# Reading a nanobody's interface with a HicB antitoxin

The target is a HicB family antitoxin from a type II toxin-antitoxin system of Lactobacillus helveticus. Its binding site spans strands, a neighbouring loop and a helical surface that mixes acidic and hydrophobic side chains.

The target sequence, possibly a single domain: MILYFEKFHKNSDNQYEVSFPDLEPYAATYGDTLEEAIQSAHDSLTGYLLTEEDFHEEVPTPTDDPEKFKLKEPNFLVPVQVDLQLEREKEENKLVKKKL

The starting binder, a 119-residue nanobody: QLQLVESGGGLVQPGGSLRLSCEASGFTLSRYNIYWYRQAPGKQRELVAFINPFGGIDYADSVKGRFTISRDNAKNTVYLQMNSLRPEDTAIYYCAKWGYDGGRYRLYWGKGTPVTVSS

In silico complex, binder last:
């Protein structure tokens, strides 16, 4: 399990913009609703981390204290957890089933 | 059908300039994180430049100050302006986008555009 904080910003088109302060500018995404933005952020973070692992690149160490980001209202933080080993197993299982 | 098509590569002398284009079809390019990678013969692909949906940008240290990424939303195209080119910039340049397809997270790559920097 690895955890990064995501930062939400509601833009002038009422979309939820999502960035990851520890990973900026990478893994950024958005959704038209909060629920869509949360799901899109998980997908974007997972994809980023899997790619960096595939290219054997190190990723920034997650910040564990959200106050260190010095966030300005009305932006807010949400923690996002990803289990890379589980995501790898899911992809491997799908490849096996596809070949069967 | 998603496609990314790179163009603008060629042969150029050291110190010269090229502008690469990455045109997208089948999706709205400005909604996605877009990468420029390059691969020199016998080497692993490496990140060159990056742009996110909000205009956030990053560059590899080796190209900072020489390369500029930009986006033209009306043309559904991302550009890489490459100035002060060096022989070590010789590579095939690829444009890429993240996607989730068939239960897999992966980068979708264009076909690449070759760049040769040589006297």
């Amino acid at each position: 399990m690895i955890l990064y904080f995501e930062k939400f910003h509601k833009n002038s088109d009422n979309q939820y913009e999502v960035s990851f302060p520890d990973l900026e500018p990478y893994a950024a995404t958005y959704g038209d609703t909060l629920e869509e933005a949360i799901q899109s952020a998980h997908d974007s973070l997972t994809g980023y981390l899997l790619t960096e692992e595939d290219f054997h690149e190190e990723v920034p160490t997650p910040t564990d204290d959200p106050e260190k980001f010095k966030l300005k209202e009305p932006n807010f933080l949400v923690p996002v957890q990803v289990d890379l080993q589980l995501e790898r197993e899911k992809e491997e299982n799908k490849l096996v089933k596809k070949k069967l | 059908q998603l496609q990314l098509v790179e163009s603008g590569g060629g042969l150029v002398q050291p110190g010269g300039s090229l502008r690469l284009s990455c045109e997208a079809s089948g999706f709205t390019l400005s909604r996605y994180n877009i990468y420029w990678y390059r691969q020199a013969p016998g080497k692993q692909r490496e990140l060159v430049a990056f742009i996110n949906p909000f205009g956030g940008i990053d560059y590899a240290d080796s190209v900072k100050g020489r390369f500029t990424i930009s986006r033209d939303n009306a043309k559904n195209t991302v550009y890489l302006q490459m100035n002060s080119l060096r022989p070590e910039d010789t590579a095939i340049y690829y444009c890429a986008k993240w996607g989730y397809d068939g239960g897999r997270y992966r980068l979708y790559w264009g076909k690449g555009t070759p760049v040769t920097v040589s006297s």

All structures and binding effects described here come from computational prediction, not laboratory measurement. Numbering runs sequentially along each chain, without an antibody scheme. Each step makes one substitution in the nanobody's binding loops, or CDRs, and compares it with the baseline, the best design so far.

## Step 1: F54→P

Binder F54, in CDR2, rests against target E17, A28, T29 and Y30. Here F54→P sharply lowers predicted binding. No reliable pose emerges, plausibly because proline removes a broad aromatic surface and constrains the backbone. F54 stays.

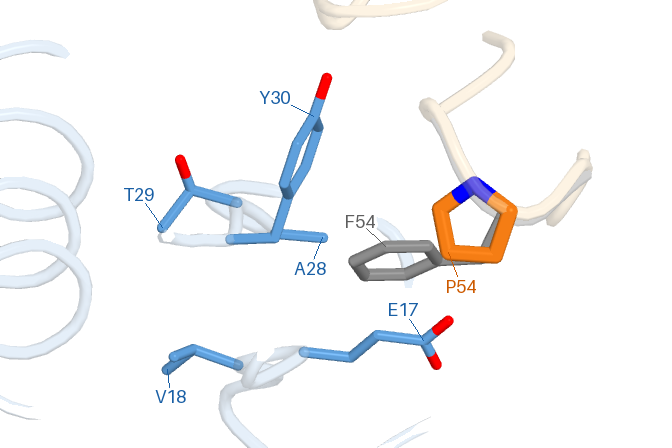
F54→P laid onto the baseline pose near target E17, A28 and Y30, with the old side chain gray, the new one orange and target residues blue. Each close-up shows one of several predicted models, with close polar atoms joined by dashes; some don't hold up in repeat predictions, and the text doesn't count them.

## Step 2: F54→W

F54→W puts a larger ring at the same target patch. In our computational screen, it is predicted to weaken binding. Tryptophan still touches target E17 and Y30 and hydrogen-bonds to the T29 backbone, but leaves A28. Its shape may fit less well, and we keep F54.

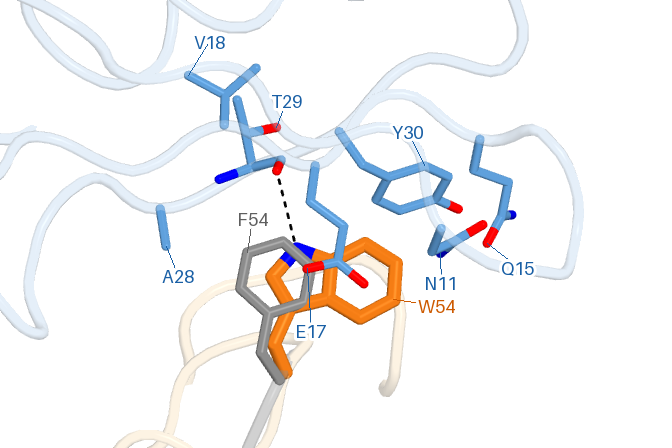
F54→W beside target E17, A28, T29 and Y30.

## Step 3: P53→I

Next door, binder P53 only grazes target A28. If we introduce P53→I, we see tighter predicted binding. Isoleucine lies against target A28, T29 and Y30, apparently filling space that proline leaves open, although binder R31 loses its packing against Y30. I53 joins the baseline.

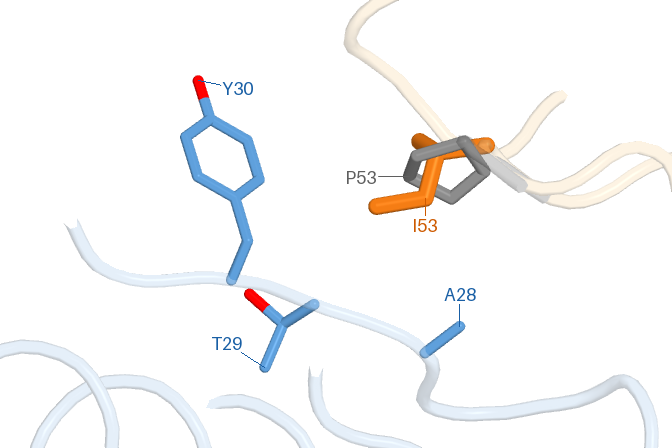
P53→I beside target A28, T29 and Y30.

## Step 4: G56→K

Binder G56, also in CDR2, hardly reaches target P25. If I had to sum up the prediction for G56→K in a word, it'd be neutral. Lysine forms a salt bridge with target E24, while binder N52 loses packing against P25. These changes may cancel, and G56 stays.

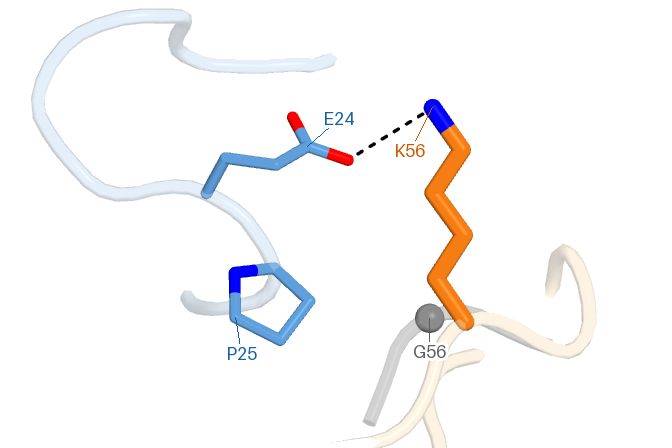
G56→K near target E24 and P25.

## Step 5: I57→T

Binder I57 in CDR2 brushes target P25. Here I57→T keeps predicted binding about steady. Threonine makes the same marginal contact, suggesting that a small polar residue costs little here. The baseline keeps I57.

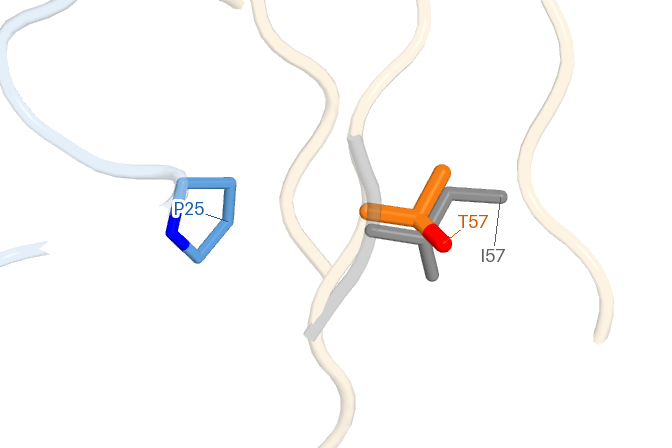
I57→T near target P25.

## Step 6: Y105→R

In CDR3, binder Y105 leans on D43 and G47 of a target helix. Our screen predicts that Y105→R strengthens binding. Arginine packs against target G47 and L50, hydrogen-bonds to T51 and forms salt bridges with D54 and E91, while binder Y100 gains contact with target D43. Pairing with these acids probably outweighs repulsion from nearby target R88. R105 is carried forward.

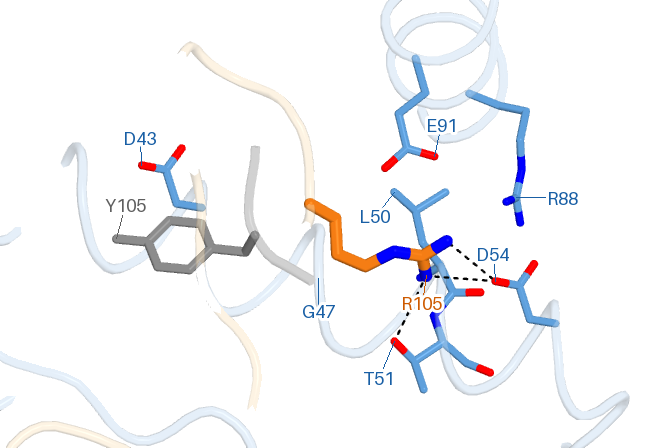
Y105→R among target D43, L50, T51, D54, R88 and E91.

## Step 7: F54→N

Binder F54 now contacts target E17 and A28. If we introduce F54→N, we can expect much looser binding. The complex cannot be placed with confidence, and a small polar amide probably cannot replace the ring's packing. F54 remains.

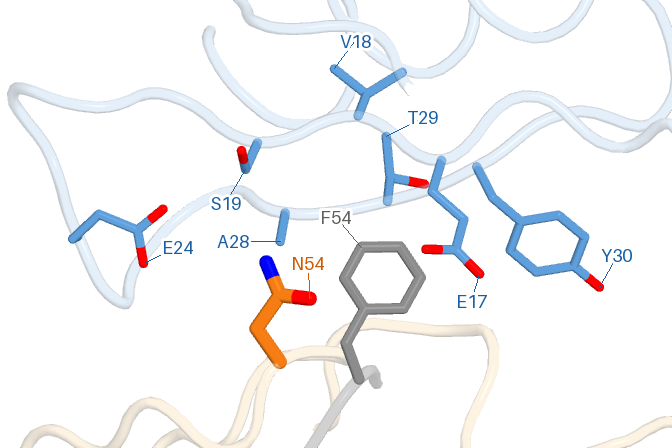
F54→N near target E17, A28 and Y30.

## Step 8: F54→I

F54→I offers target E17 and A28 a branched hydrophobic side chain in place of the ring. My summary of this prediction: far worse. Isoleucine reaches only E17, the pose shifts, and binder R105 loses its hydrogen bond to target T51. Hydrophobicity alone seems insufficient, and F54 stays.

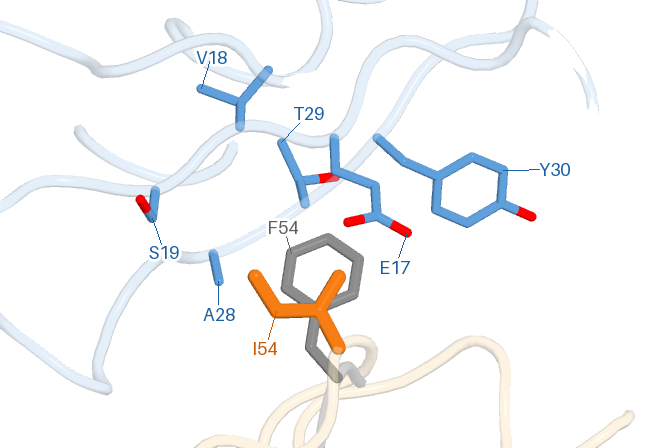
F54→I near target E17, A28 and Y30.

## Step 9: N52→E

Binder N52 in CDR2 hydrogen-bonds to the backbone of target P25 and touches A28. Here N52→E greatly lowers predicted binding, leaving no dependable pose. Glutamate is longer, negatively charged and lacks the amide's hydrogen bond donor, any of which could matter beside this loop. We keep N52.

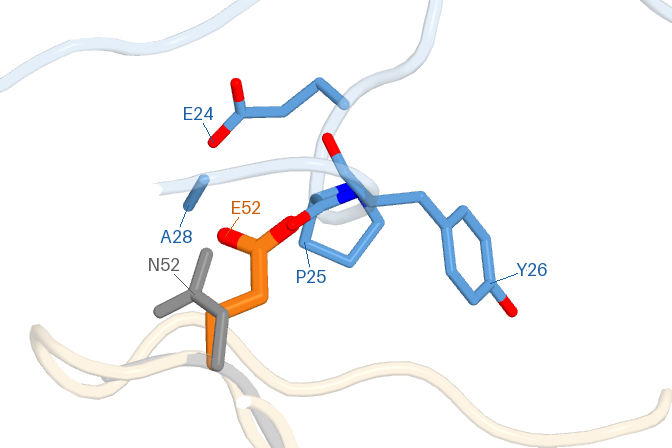
N52→E laid onto the baseline pose near target E24, P25, Y26 and A28.

## Step 10: D58→G

Binder D58 in CDR2 sits against target P25 and Y26, hydrogen-bonding to the latter. In our screen, D58→G is predicted to weaken binding severely. The pose becomes uncertain, likely because glycine removes those side-chain contacts and loosens the backbone. D58 stays.

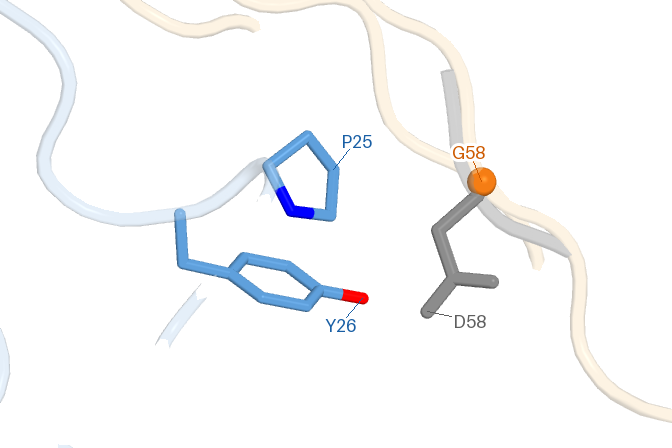
D58→G laid onto the baseline pose near target P25 and Y26.

## Step 11: I53→V

Binder I53 spans target A28, T29 and Y30. If we introduce I53→V, modelled binding holds roughly steady. The shorter valine touches only A28, but binder F54 picks up target Y30, perhaps compensating. The baseline retains I53.

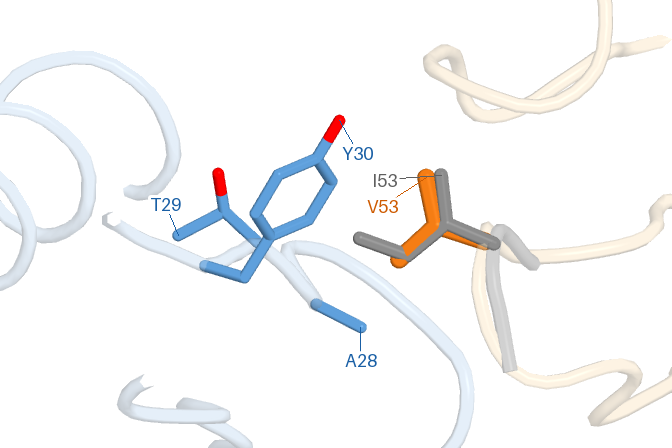
I53→V beside target A28, T29 and Y30.

## Step 12: I53→P

I53→P restores the starting residue where isoleucine covers target A28 through Y30. In a word, the prediction is worse. Proline merely skims A28 and Y30, and binder R105 loses its hydrogen bond to target T51. As in step 3, a branched side chain seems to fill this spot better. I53 stays.

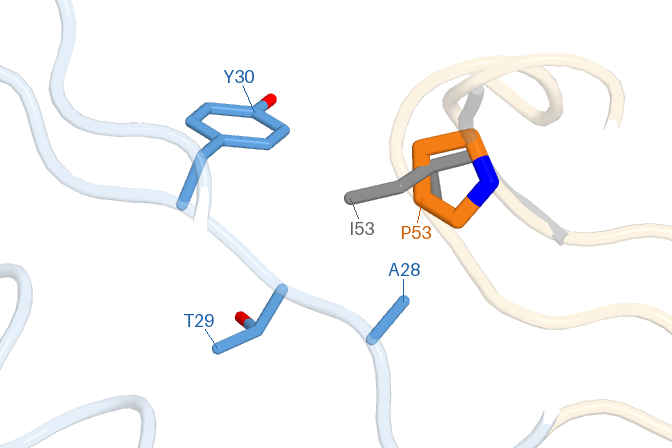
I53→P beside target A28, T29 and Y30.

## Step 13: D58→L

D58→L replaces the binder aspartate facing target P25 and Y26 with a similarly branched, nonpolar residue. Here predicted binding falls steeply, and no convincing pose appears. Together with step 10, this suggests that the hydrogen bond to Y26 matters beyond simply filling space. We keep D58.

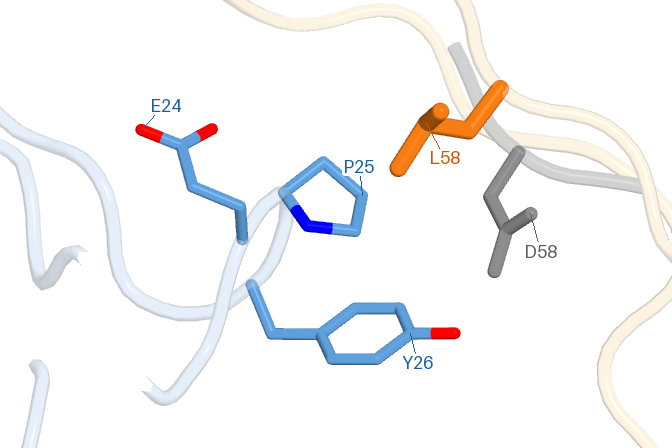
D58→L near target E24, P25 and Y26.

## Step 14: Y100→G

Binder Y100 in CDR3 lies along target D43, T46 and G47, hydrogen-bonding to the D43 backbone. Our screen predicts that Y100→G leaves binding essentially unchanged. Glycine makes no lasting contact, and the pose shifts: binder R105 trades target L50, T51 and D54 for D43, while binder Q44 packs against target F55. This rearrangement may absorb the loss. The baseline is unchanged.

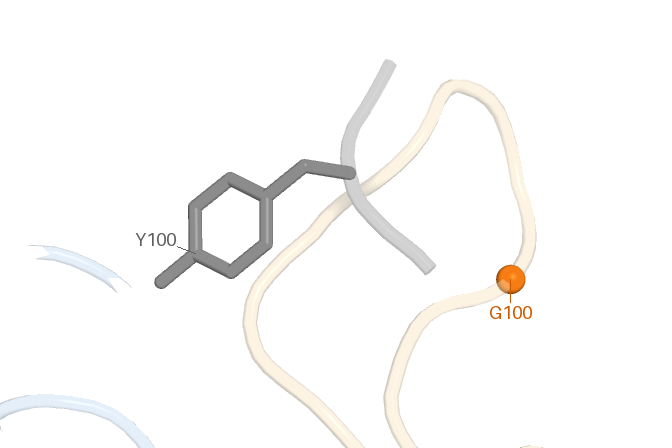
Y100→G with the old binder laid onto the new pose and no target residue close enough to draw.

## Step 15: F50→Y

Binder F50 in CDR2 covers target P25 and Y26. If we introduce F50→Y, we see looser predicted binding. Tyrosine keeps that packing and adds hydrogen bonds to the backbone of target P25 and A27, yet binder R105 loses target L50, T51 and D54. Accommodating the hydroxyl may cost contacts elsewhere. F50 stays.

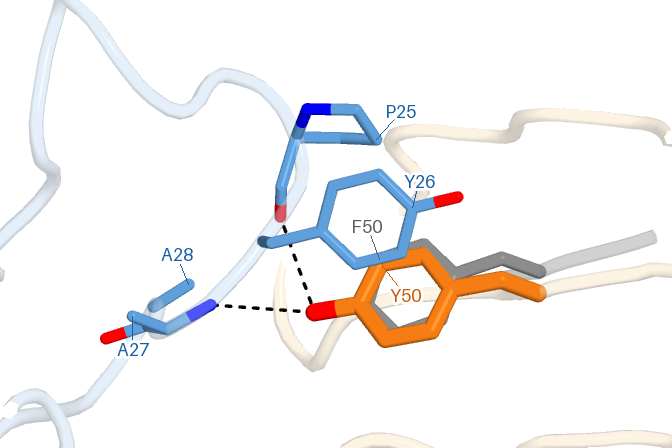
F50→Y beside target P25, Y26, A27 and A28.

## Step 16: Y100→K

Y100→K puts a flexible positive side chain where binder tyrosine meets target D43, T46 and G47. If I had to sum up the prediction in a word, it'd be better. In a shifted pose, lysine packs against target Y30 and forms a salt bridge with E36. Binder W98 gains target T29 and D43, though binder Y35 leaves target Y26 and binder R105 leaves target L50 and T51. Since glycine brings no gain, lysine's new contacts are the likely benefit. K100 enters the baseline.

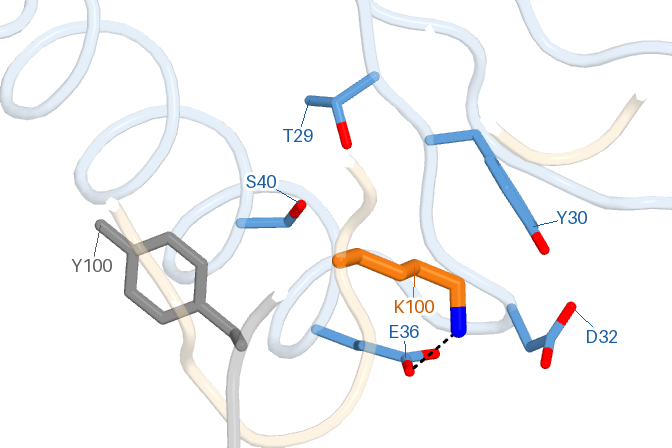
Y100→K with the old binder laid onto the new pose, near target Y30, D32, E36 and S40.

## Step 17: R104→L

Binder R104 in CDR3 makes only glancing contact with target D43. Here R104→L lowers predicted binding. Leucine finds no stable partner, binder W98 loses target T29, and binder R106 loses target L50 and its salt bridge to E91. The effect may be indirect, through the shape of CDR3. R104 stays.

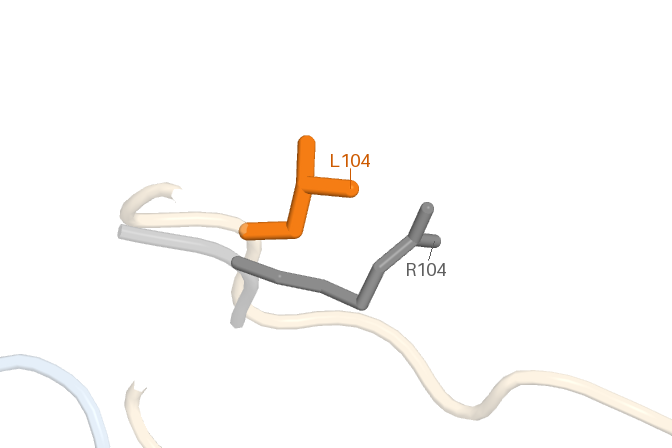
R104→L, with no target residue close enough to draw.

## Step 18: I57→Y

Binder I57 still only brushes target P25. In our screen, I57→Y is predicted to weaken binding. Tyrosine scarcely touches P25 either, so local contacts do not explain the result, though binder W98, R105 and R106 each lose some packing. We keep I57.

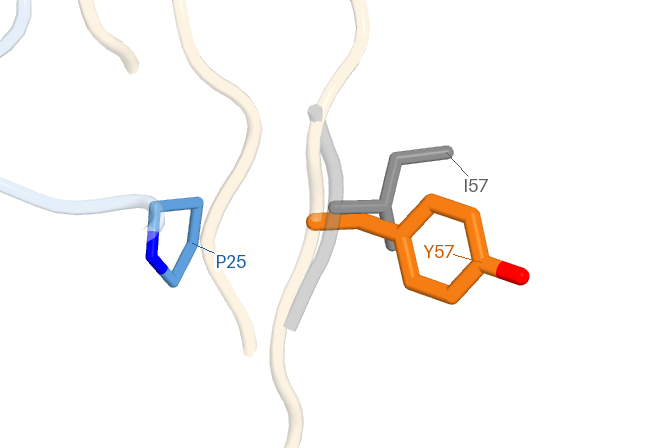
I57→Y near target P25.

## What this target wants from a binder

The best design comes from step 16 and carries P53→I/Y100→K/Y105→R. It ranks far above the start in predicted binding, with a confidently modelled interface.

Its sequence: QLQLVESGGGLVQPGGSLRLSCEASGFTLSRYNIYWYRQAPGKQRELVAFINIFGGIDYADSVKGRFTISRDNAKNTVYLQMNSLRPEDTAIYYCAKWGKDGGRRRLYWGKGTPVTVSS

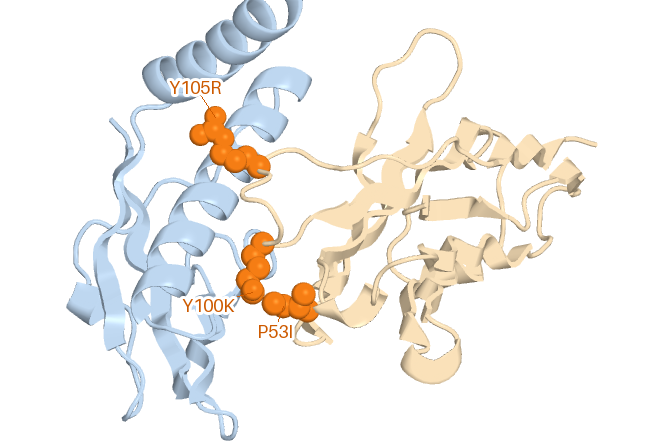
The final complex, with the target pale blue, the binder pale orange and the P53→I/Y100→K/Y105→R side chains as orange spheres.

Against target E17 and P25 through Y30, the predictions favor a closely fitted CDR2: phenylalanines at 50 and 54, hydrogen-bonding N52 and D58, and isoleucine or valine at 53.

Against the acidic helices, they favor positive charge in CDR3. In the final model, binder K100 pairs with target E36, binder R105 with target E87 and E91, and binder R106 with target D54 and E91. Binder N33 and W98 also contact the target, and framework Y37, R45 and W109 surround target F55, though these positions and R106 are untested.

The predictions argue against proline at binder position 53, tyrosine at 50 or 57, and leucine at 104. Above all, they favor leaving N52, F54 and D58 alone, since every replacement tried there lowers predicted binding, usually by a lot.